# A minibinder on the strand edges of a galectin

The surface covered by this 81-residue minibinder consisted mainly of two strands of a mammalian galectin, one near each end of its chain. The binder's third and fourth strands paired with them through backbone hydrogen bonds, and a helix lay alongside. All structures and binding changes described here were computational predictions, not experimental observations.

Target: MAVQFEAFCAGGLAPGWSLMVQGQADSSEDKFEINFLSETGDIAFHIKPRFSSATVVGNAFQGGRWGEEEVSSVFPLALGEPFEMEISSDGEHFHVYAQEHKVLQFPHRQRPLAAITRVRVLSDHRLAQVELAKRSLSWGDGSY

Starting binder: MIVDFWRDAERPGVVVAAARPDPDDPDNPLAVVVGDADAGRYRLRNIADPPEGEPERVDLDADDTEALFDLIREKAEEILQ

Predicted complex (target, then binder):
């Protein structure tokens, strides 16, 4: 599994940013994950679809350890079919959508949000597209 | 490793960098975007496609992926100044 995309934003990537990823998994052994990272290298939000169990997992890695997993069984992805995932945020949560279905709502475990300055997309296969954008509308307060 | 750096003329707060760590697969680059909160949007359509235009080409000596990212970020911040 290799890094396919990384972005740095000194002002932070939460709240109000949206990451959209388009790809395709052809085997249940194909791996794909998205990590939002702090400047210190902690993982503020880790998202991993698991085709083998048809679940999407969210977690955080802080102080050298993983926290408690948030596991969703909302899994609108299918092997051999193109998928689209979107990760957005407001002041309280990261929000994960896949194929336009709400999958996971992950409370922020790491603050201040402005310190979350990196995002990485890792995949066994080449992704079709990655788009990172500020949204004009946010879940809560529309602060940048 | 050779890394190509582009300054986005339409978004002056953005640098795009591409490294091609596998010389036998030049169409599968690592893409890195460095920007600030005012940049607004970054789109890497067809991640395998290299950015257009004439890059600044830099040889970065890195022992692993994290070291490479740190050097890319440092160079990009230099370009943005």
């Amino acid at each position: 599994m290799a890094v396919q995309f990384e972005a740095f934003c000194a002002g932070g990537l939460a709240p109000g940013w949206s990451l959209m990823v388009q790809g395709q998994a052809d085997s249940s052994e194909d791996k794909f994950e998205i990590n939002f990272l702090s400047e210190t290298g902690d993982i503020a939000f880790h998202i991993k679809p698991r085709f083998s169990s048809a679940t999407v997992v969210g977690n955080a890695f802080q102080g050298g350890r993983w926290g408690e997993e948030e596991v969703s069984s909302v899994f609108p992805l299918a092997l051999g079919e193109p998928f689209e995932m979107e990760i957005s945020s407001d002041g309280e949560h990261f929000h994960v959508y896949a194929q336009e279905h709400k999958v996971l709502q992950f409370p922020h475990r790491q603050r201040p949000l402005a310190a979350i300055t990196r995002v990485r997309v890792l995949s066994d296969h080449r992704l079709a597209q990655v788009e990172l954008a500020k949204r004009s509308l946010s879940w809560g307060d529309g602060s940048y | 490793m050779i890394v190509d750096f582009w300054r986005d003329a339409e978004r002056p707060g953005v640098v795009v960098a591409a490294a091609r760590p596998d010389p036998d697969d030049p169409d599968n680059p690592l893409a890195v975007v460095v920007g600030d909160a005012d940049a607004g949007r970054y789109r890497l359509r067809n991640i395998a496609d290299p950015p257009e235009g004439e890059p600044e080409r830099v040889d970065l000596d890195a022992d692993d992926t994290e070291a490479l990212f740190d050097l890319i970020r440092e160079k990009a911040e230099e370009i943005l100044q």

Each mutant was built on the working design, the best binder up to that point, and compared with it. Mutations always refer to the binder.

## The helix and the loop between the strands

The first mutant combined A48G and R73E. A48 had grazed target R126, while R73 had rested on target F8, near the like charge of target R118. The pair was predicted to bind more weakly. No reliable pose emerged, so contacts offered no explanation.

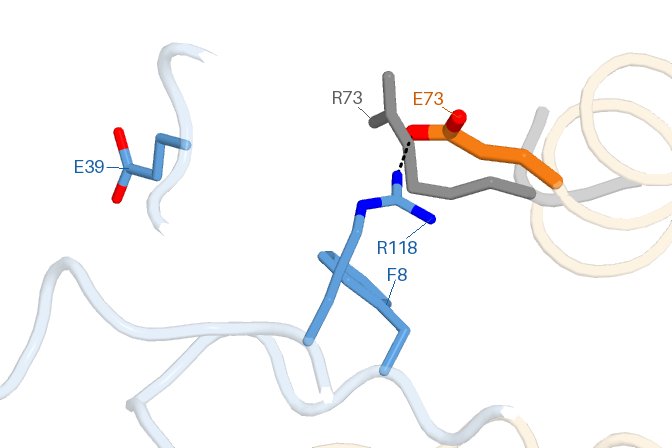
R73E near target F8, E39 and R118, with the old side chain gray, the new one orange and target residues blue. The close-ups each come from a single predicted structure, whose polar contacts are dashed; the text counts only contacts that most of the models share.

R73L alone replaced the same arginine with an uncharged side chain. It too was predicted to be harmful and gave no dependable pose. Arginine apparently supplied something that outweighed any repulsion from target R118.

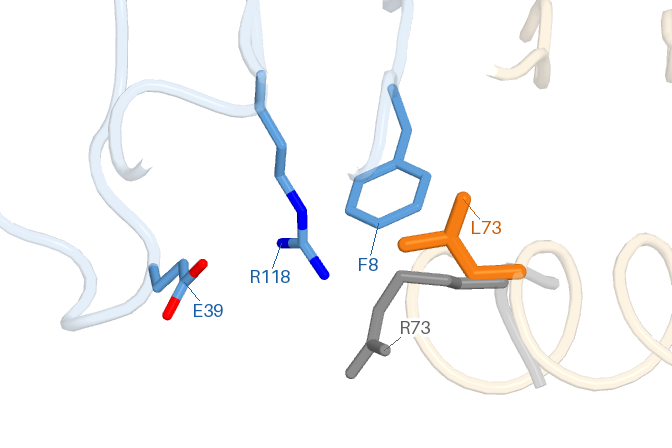
R73L near target F8, E39 and R118.

G40D changed a loop glycine whose backbone hydrogen-bonded to that of target K134. This mutant was predicted to bind far more tightly and became the working design. The bond persisted, binder A31 gained a backbone bond to target Q4, and binder Y42 and F69 reached target C9 and F8, respectively. Aspartate may have steadied the loop or complemented the lysine's charge, although no salt bridge appeared.

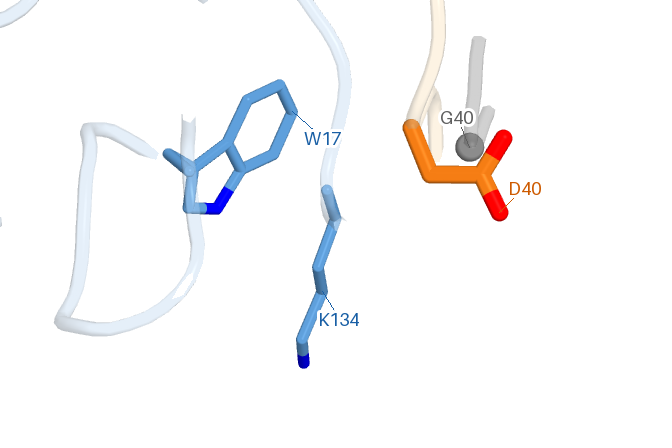
G40D beside target W17 and K134.

A37D and R45P came together. A37 had brushed target A10 and G11, and R45 had no lasting contact. The pair was predicted to be harmless but was not kept. Contacts at both positions stayed as sparse as before, which probably explained the tolerance.

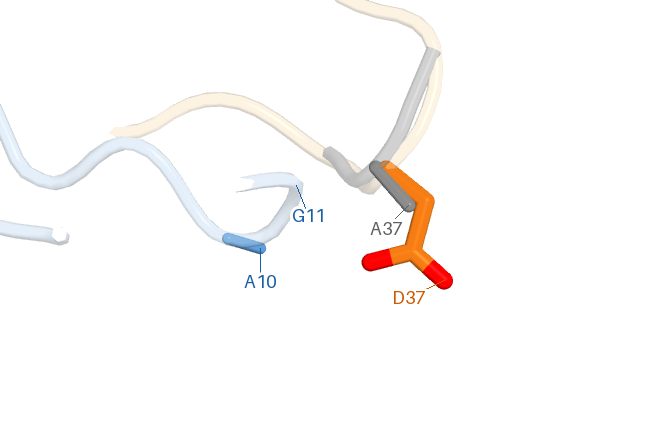
A37D beside target A10 and G11.

## The fourth strand and its neighbors

Y42L was paired with T65N. Y42 had nestled against target A7, C9, W17 and L132, whereas T65 had no persistent partner. Predicted binding hardly changed, and the working design stood. Leucine lost W17 but kept the other three contacts and the backbone bond to L132, perhaps covering enough of this nonpolar patch.

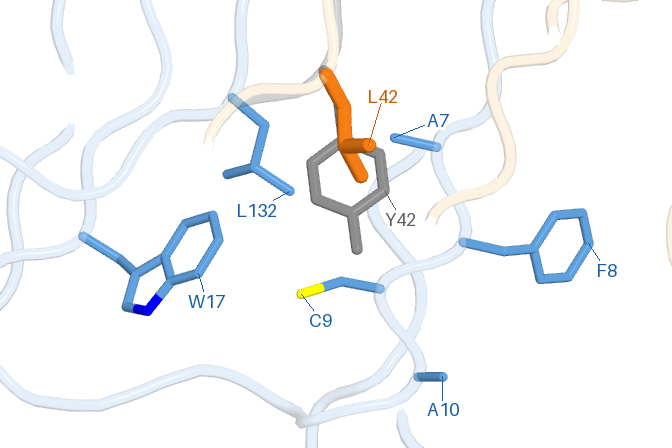
Y42L among target A7, C9, W17 and L132.

A37D returned with L44F. A37 had skimmed target A10 and G11; L44 had leaned on target F5 and bonded to the backbone of target V130. The mutant was predicted to bind more tightly, and both mutations were carried forward. Each position kept its partners, while binder R45 gained a hydrogen bond to target Q129 and binder R41 lost its salt bridge to target E131. Aromatic packing against F5 was a plausible cause, but L44F was never tested alone.

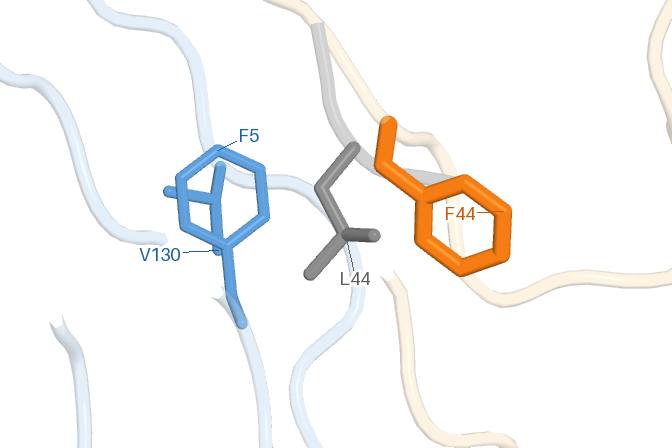
L44F beside target F5 and V130.

R45P was then tried by itself, with R45 now touching and hydrogen-bonding to target Q129. This time it was predicted to be very harmful. Proline made only glancing contact, and neighboring binder N46 lost its bonds to the backbone of target L127 and A128. A substitution tolerated earlier had probably become costly because this loop was now more closely engaged.

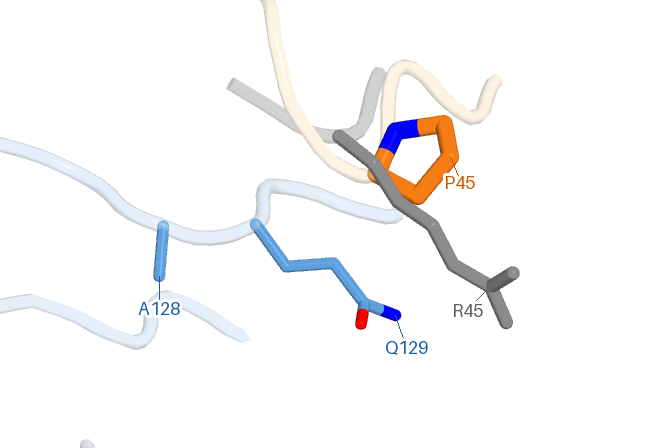
R45P beside target A128 and Q129.

I47M altered a loop residue that only just reached target A128. It was predicted to be harmless, though not adopted. Methionine found no stable partner, suggesting that little depended on this side chain.

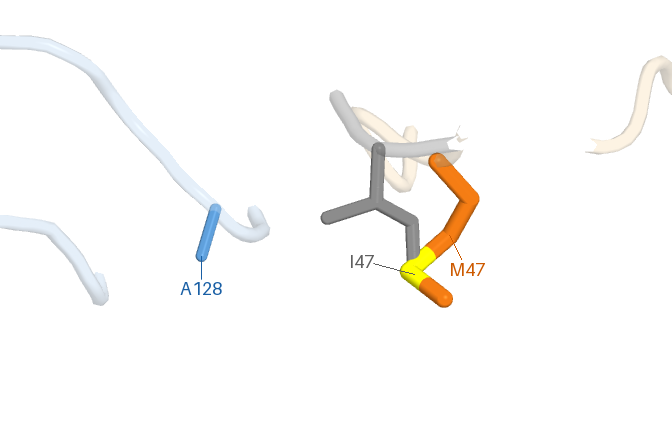
I47M near target A128.

R41P and R73T replaced two arginines. R41 had lain against target E131 and A133, and R73 had touched target F8 while forming a salt bridge with target E39. Much weaker binding was predicted, with no trustworthy pose. Proline could have distorted the strand and threonine could have forfeited the bridge, but their effects were not separated.

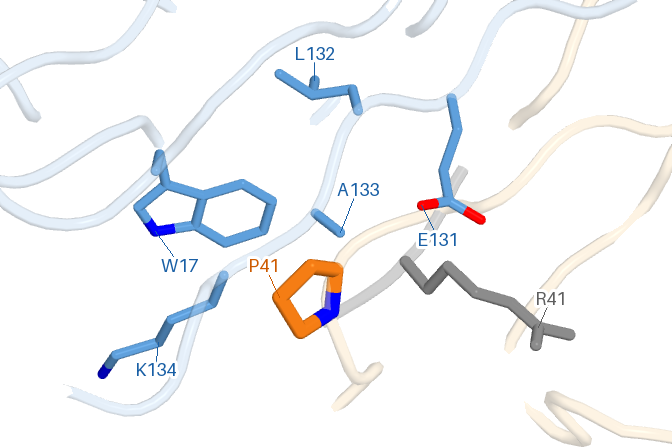
R41P, overlaid on the earlier design's pose, near target E131, L132, A133 and K134.

## The rim of the interface

D37E and D40L changed two loop aspartates, the first loosely touching target A10 and G11, the second bonded to the backbone of target K134. The pair was predicted to bind far more weakly. The binder shifted, both new residues made only faint contact, and the K134 bond disappeared. The loop may have needed its aspartate at 40, though D37E could have contributed.

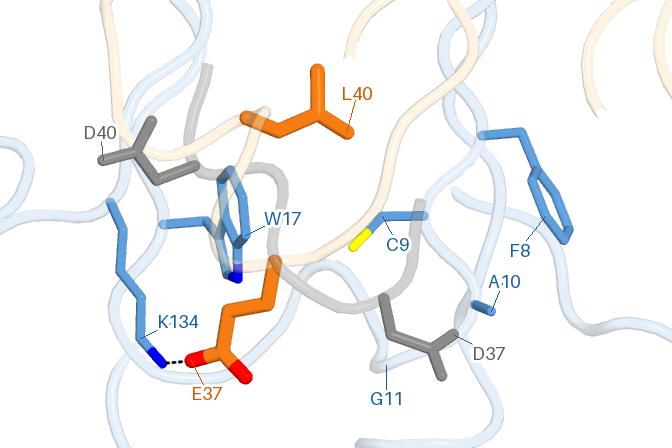
D40L and D37E near target C9, A10, G11, W17 and K134.

L30F and D37T altered residues that had, respectively, rested on target Q4 and grazed target A10 and G11. Together they were predicted to be strongly harmful. Phenylalanine still met Q4 and threonine settled against G11, while binder R41 traded contact with target A133 for a salt bridge to target E131. These modest changes did not account for the loss.

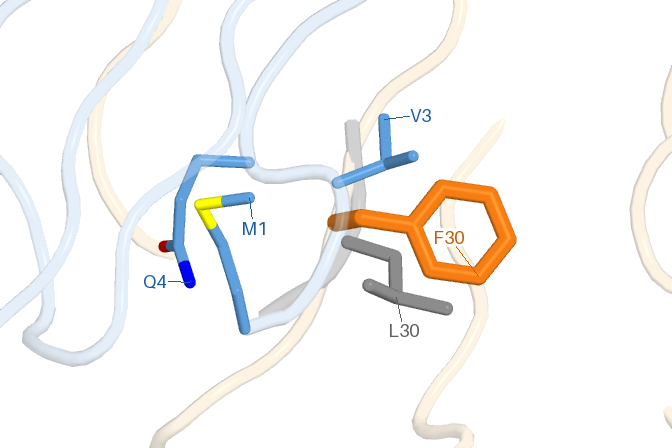
L30F near target M1, V3 and Q4.

I47L accompanied F69L. I47 had been at the margin of target A128, and F69 had pressed on target V3 and E6. Tighter binding was predicted, making this the working design. L47 had no regular contact and L69 retained only E6, but binder L30 and T65 reached target V3, and binder N28 reached target Q4. The smaller residue at 69 may have let its neighbors settle closer, although neither mutation was isolated.

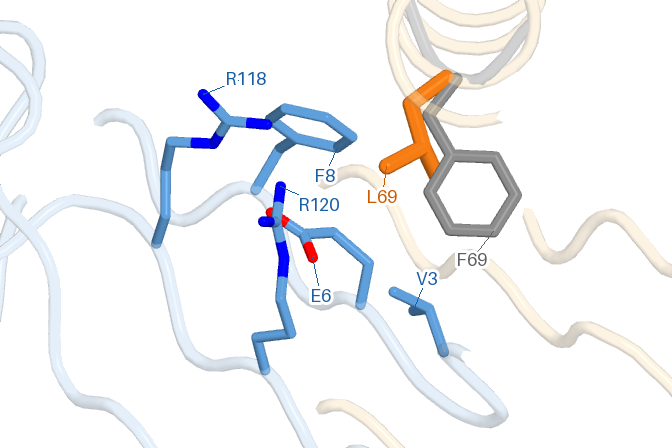
F69L near target V3, E6, F8, R118 and R120.

## Side chains along the strands and helix

R43F and R45K changed two arginines lying against target Q129; R43 also touched target E131 and formed a salt bridge with it. The combination was predicted to be harmless and was left behind. Both replacements preserved the packing, and binder R41 took over the bridge, possibly compensating.

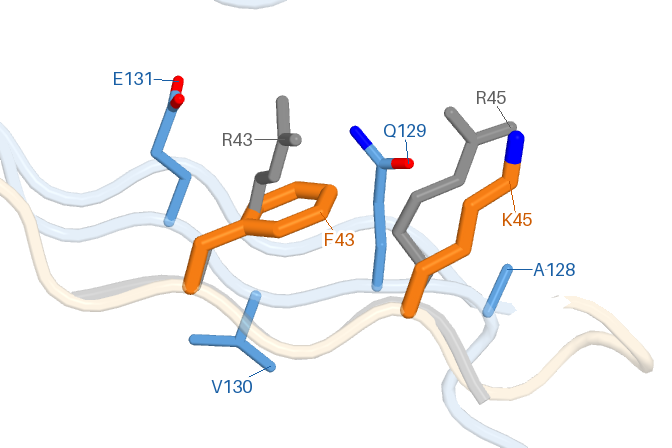
R43F and R45K beside target Q129 and E131.

D40F was combined with L69V, at positions that had bonded to the backbone of target K134 and touched target E6, respectively. The mutant was predicted to bind much more weakly. Those contacts survived and valine added target F8, but binder Y42 lost target A7 and C9. The bulky ring at 40 may have disturbed the adjoining strand.

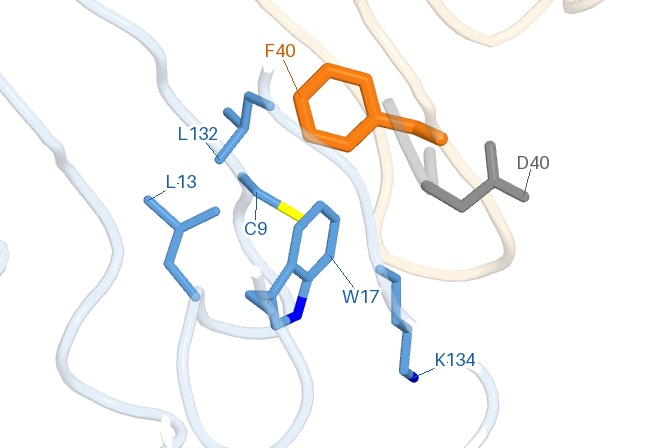
D40F among target C9, L13, W17, L132 and K134.

Y42E put an acid where tyrosine had covered target A7, C9, W17 and L132. It was predicted to be severely harmful. Glutamate merely skirted target L132 and A133, and the backbone bond to L132 vanished, as might be expected of a charge on a nonpolar patch.

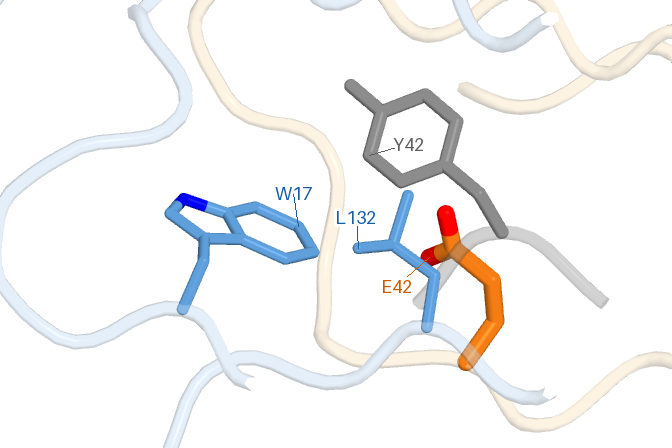
Y42E near target W17 and L132, with the old binder overlaid on the new pose.

P29A came with A31I. P29 had lightly touched target Q4, and A31 had paired with the backbone of target Q4 and E6. Weaker binding was predicted. Isoleucine kept those bonds and added contact with target F5, yet binder N28 lost target Q4 and binder Y42 lost target A7. Crowding or a looser loop might have been responsible.

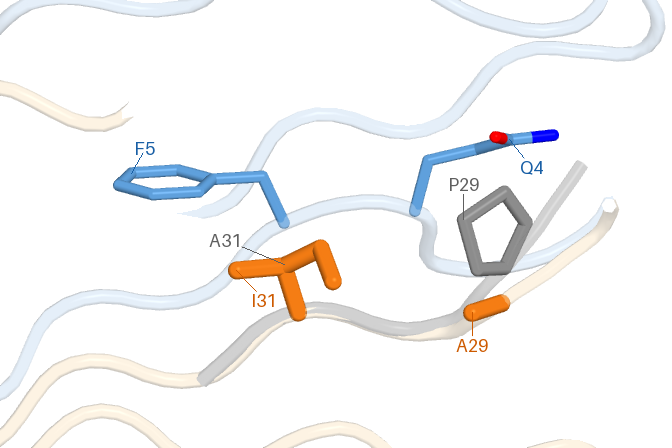
A31I and P29A beside target Q4 and F5.

D40F alone again changed the residue bonded to the backbone of target K134. It was predicted to be harmful, though less so than with L69V. The bond was lost, the ring scarcely met target W17 and K134, and binder Y42 again left target A7 and C9. Position 40 thus seemed to influence how the fourth strand sat.

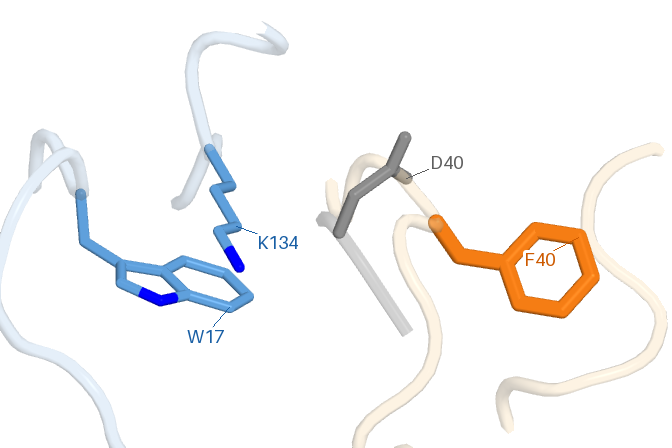
D40F beside target W17 and K134.

E66W replaced a helix glutamate that formed salt bridges with target R118 and R120. Far weaker binding was predicted. Tryptophan lay against target V3 and R120 but could not offset their surroundings' positive charge, and binder R73 now sat near target R118. Lost charge pairing was the likely cause.

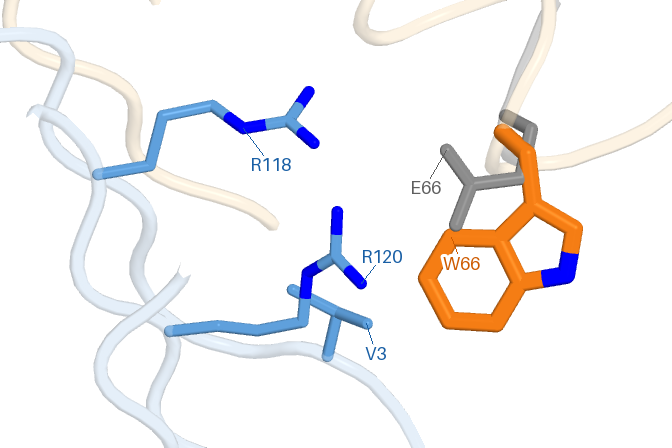
E66W near target V3, R118 and R120.

Y42F removed only the hydroxyl from the residue covering target A7, C9, W17 and L132. The mutant was predicted to bind more weakly. Phenylalanine kept all but A7, while binder R41 and R43 lost packing on target E131 and Q129, respectively. Since leucine had been tolerated in an earlier double mutant, exact fit may have mattered more than the hydroxyl itself.

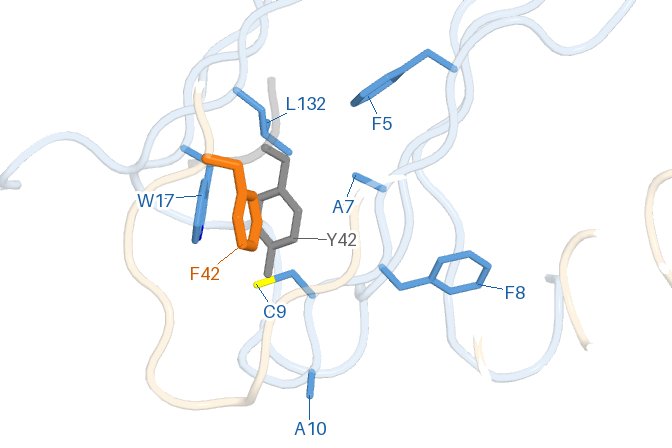
Y42F among target A7, C9, W17 and L132.

## What the galectin surface favored

The best design carried A37D, G40D, L44F, I47L and F69L. It had a confidently modelled interface and was predicted to bind far more tightly than the starting binder.

Final binder: MIVDFWRDAERPGVVVAAARPDPDDPDNPLAVVVGDDDADRYRFRNLADPPEGEPERVDLDADDTEALLDLIREKAEEILQ

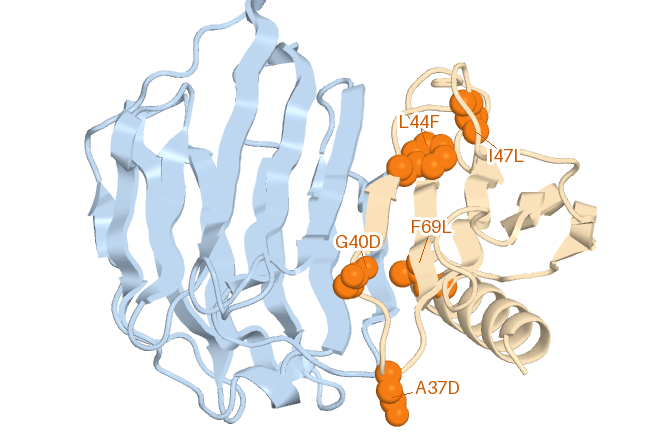
The final complex, with the target pale blue, the binder pale orange and side chains that differ from the start as orange spheres.

The predictions favored backbone pairing on two edges: binder positions 31, 33 and 35 with target Q4, E6 and F8, and binder positions 40, 42 and 44 with target K134, L132 and V130. Aspartate suited position 40, and tyrosine suited 42 on the patch around target A7, C9, W17 and L132. Phenylalanine at 44, against target F5, and leucine at 69 were favored as parts of double mutants. The helix did best with glutamate at 66, facing target R118 and R120, and arginine at 73, by target F8 and E39. Position 47 was permissive, as were 43 and 45 when packing on target Q129 survived.

The predictions argued against bulky nonpolar residues at 40, an acid at 42, giving up the charges at 66 or 73, and proline at 45 once that loop engaged the target.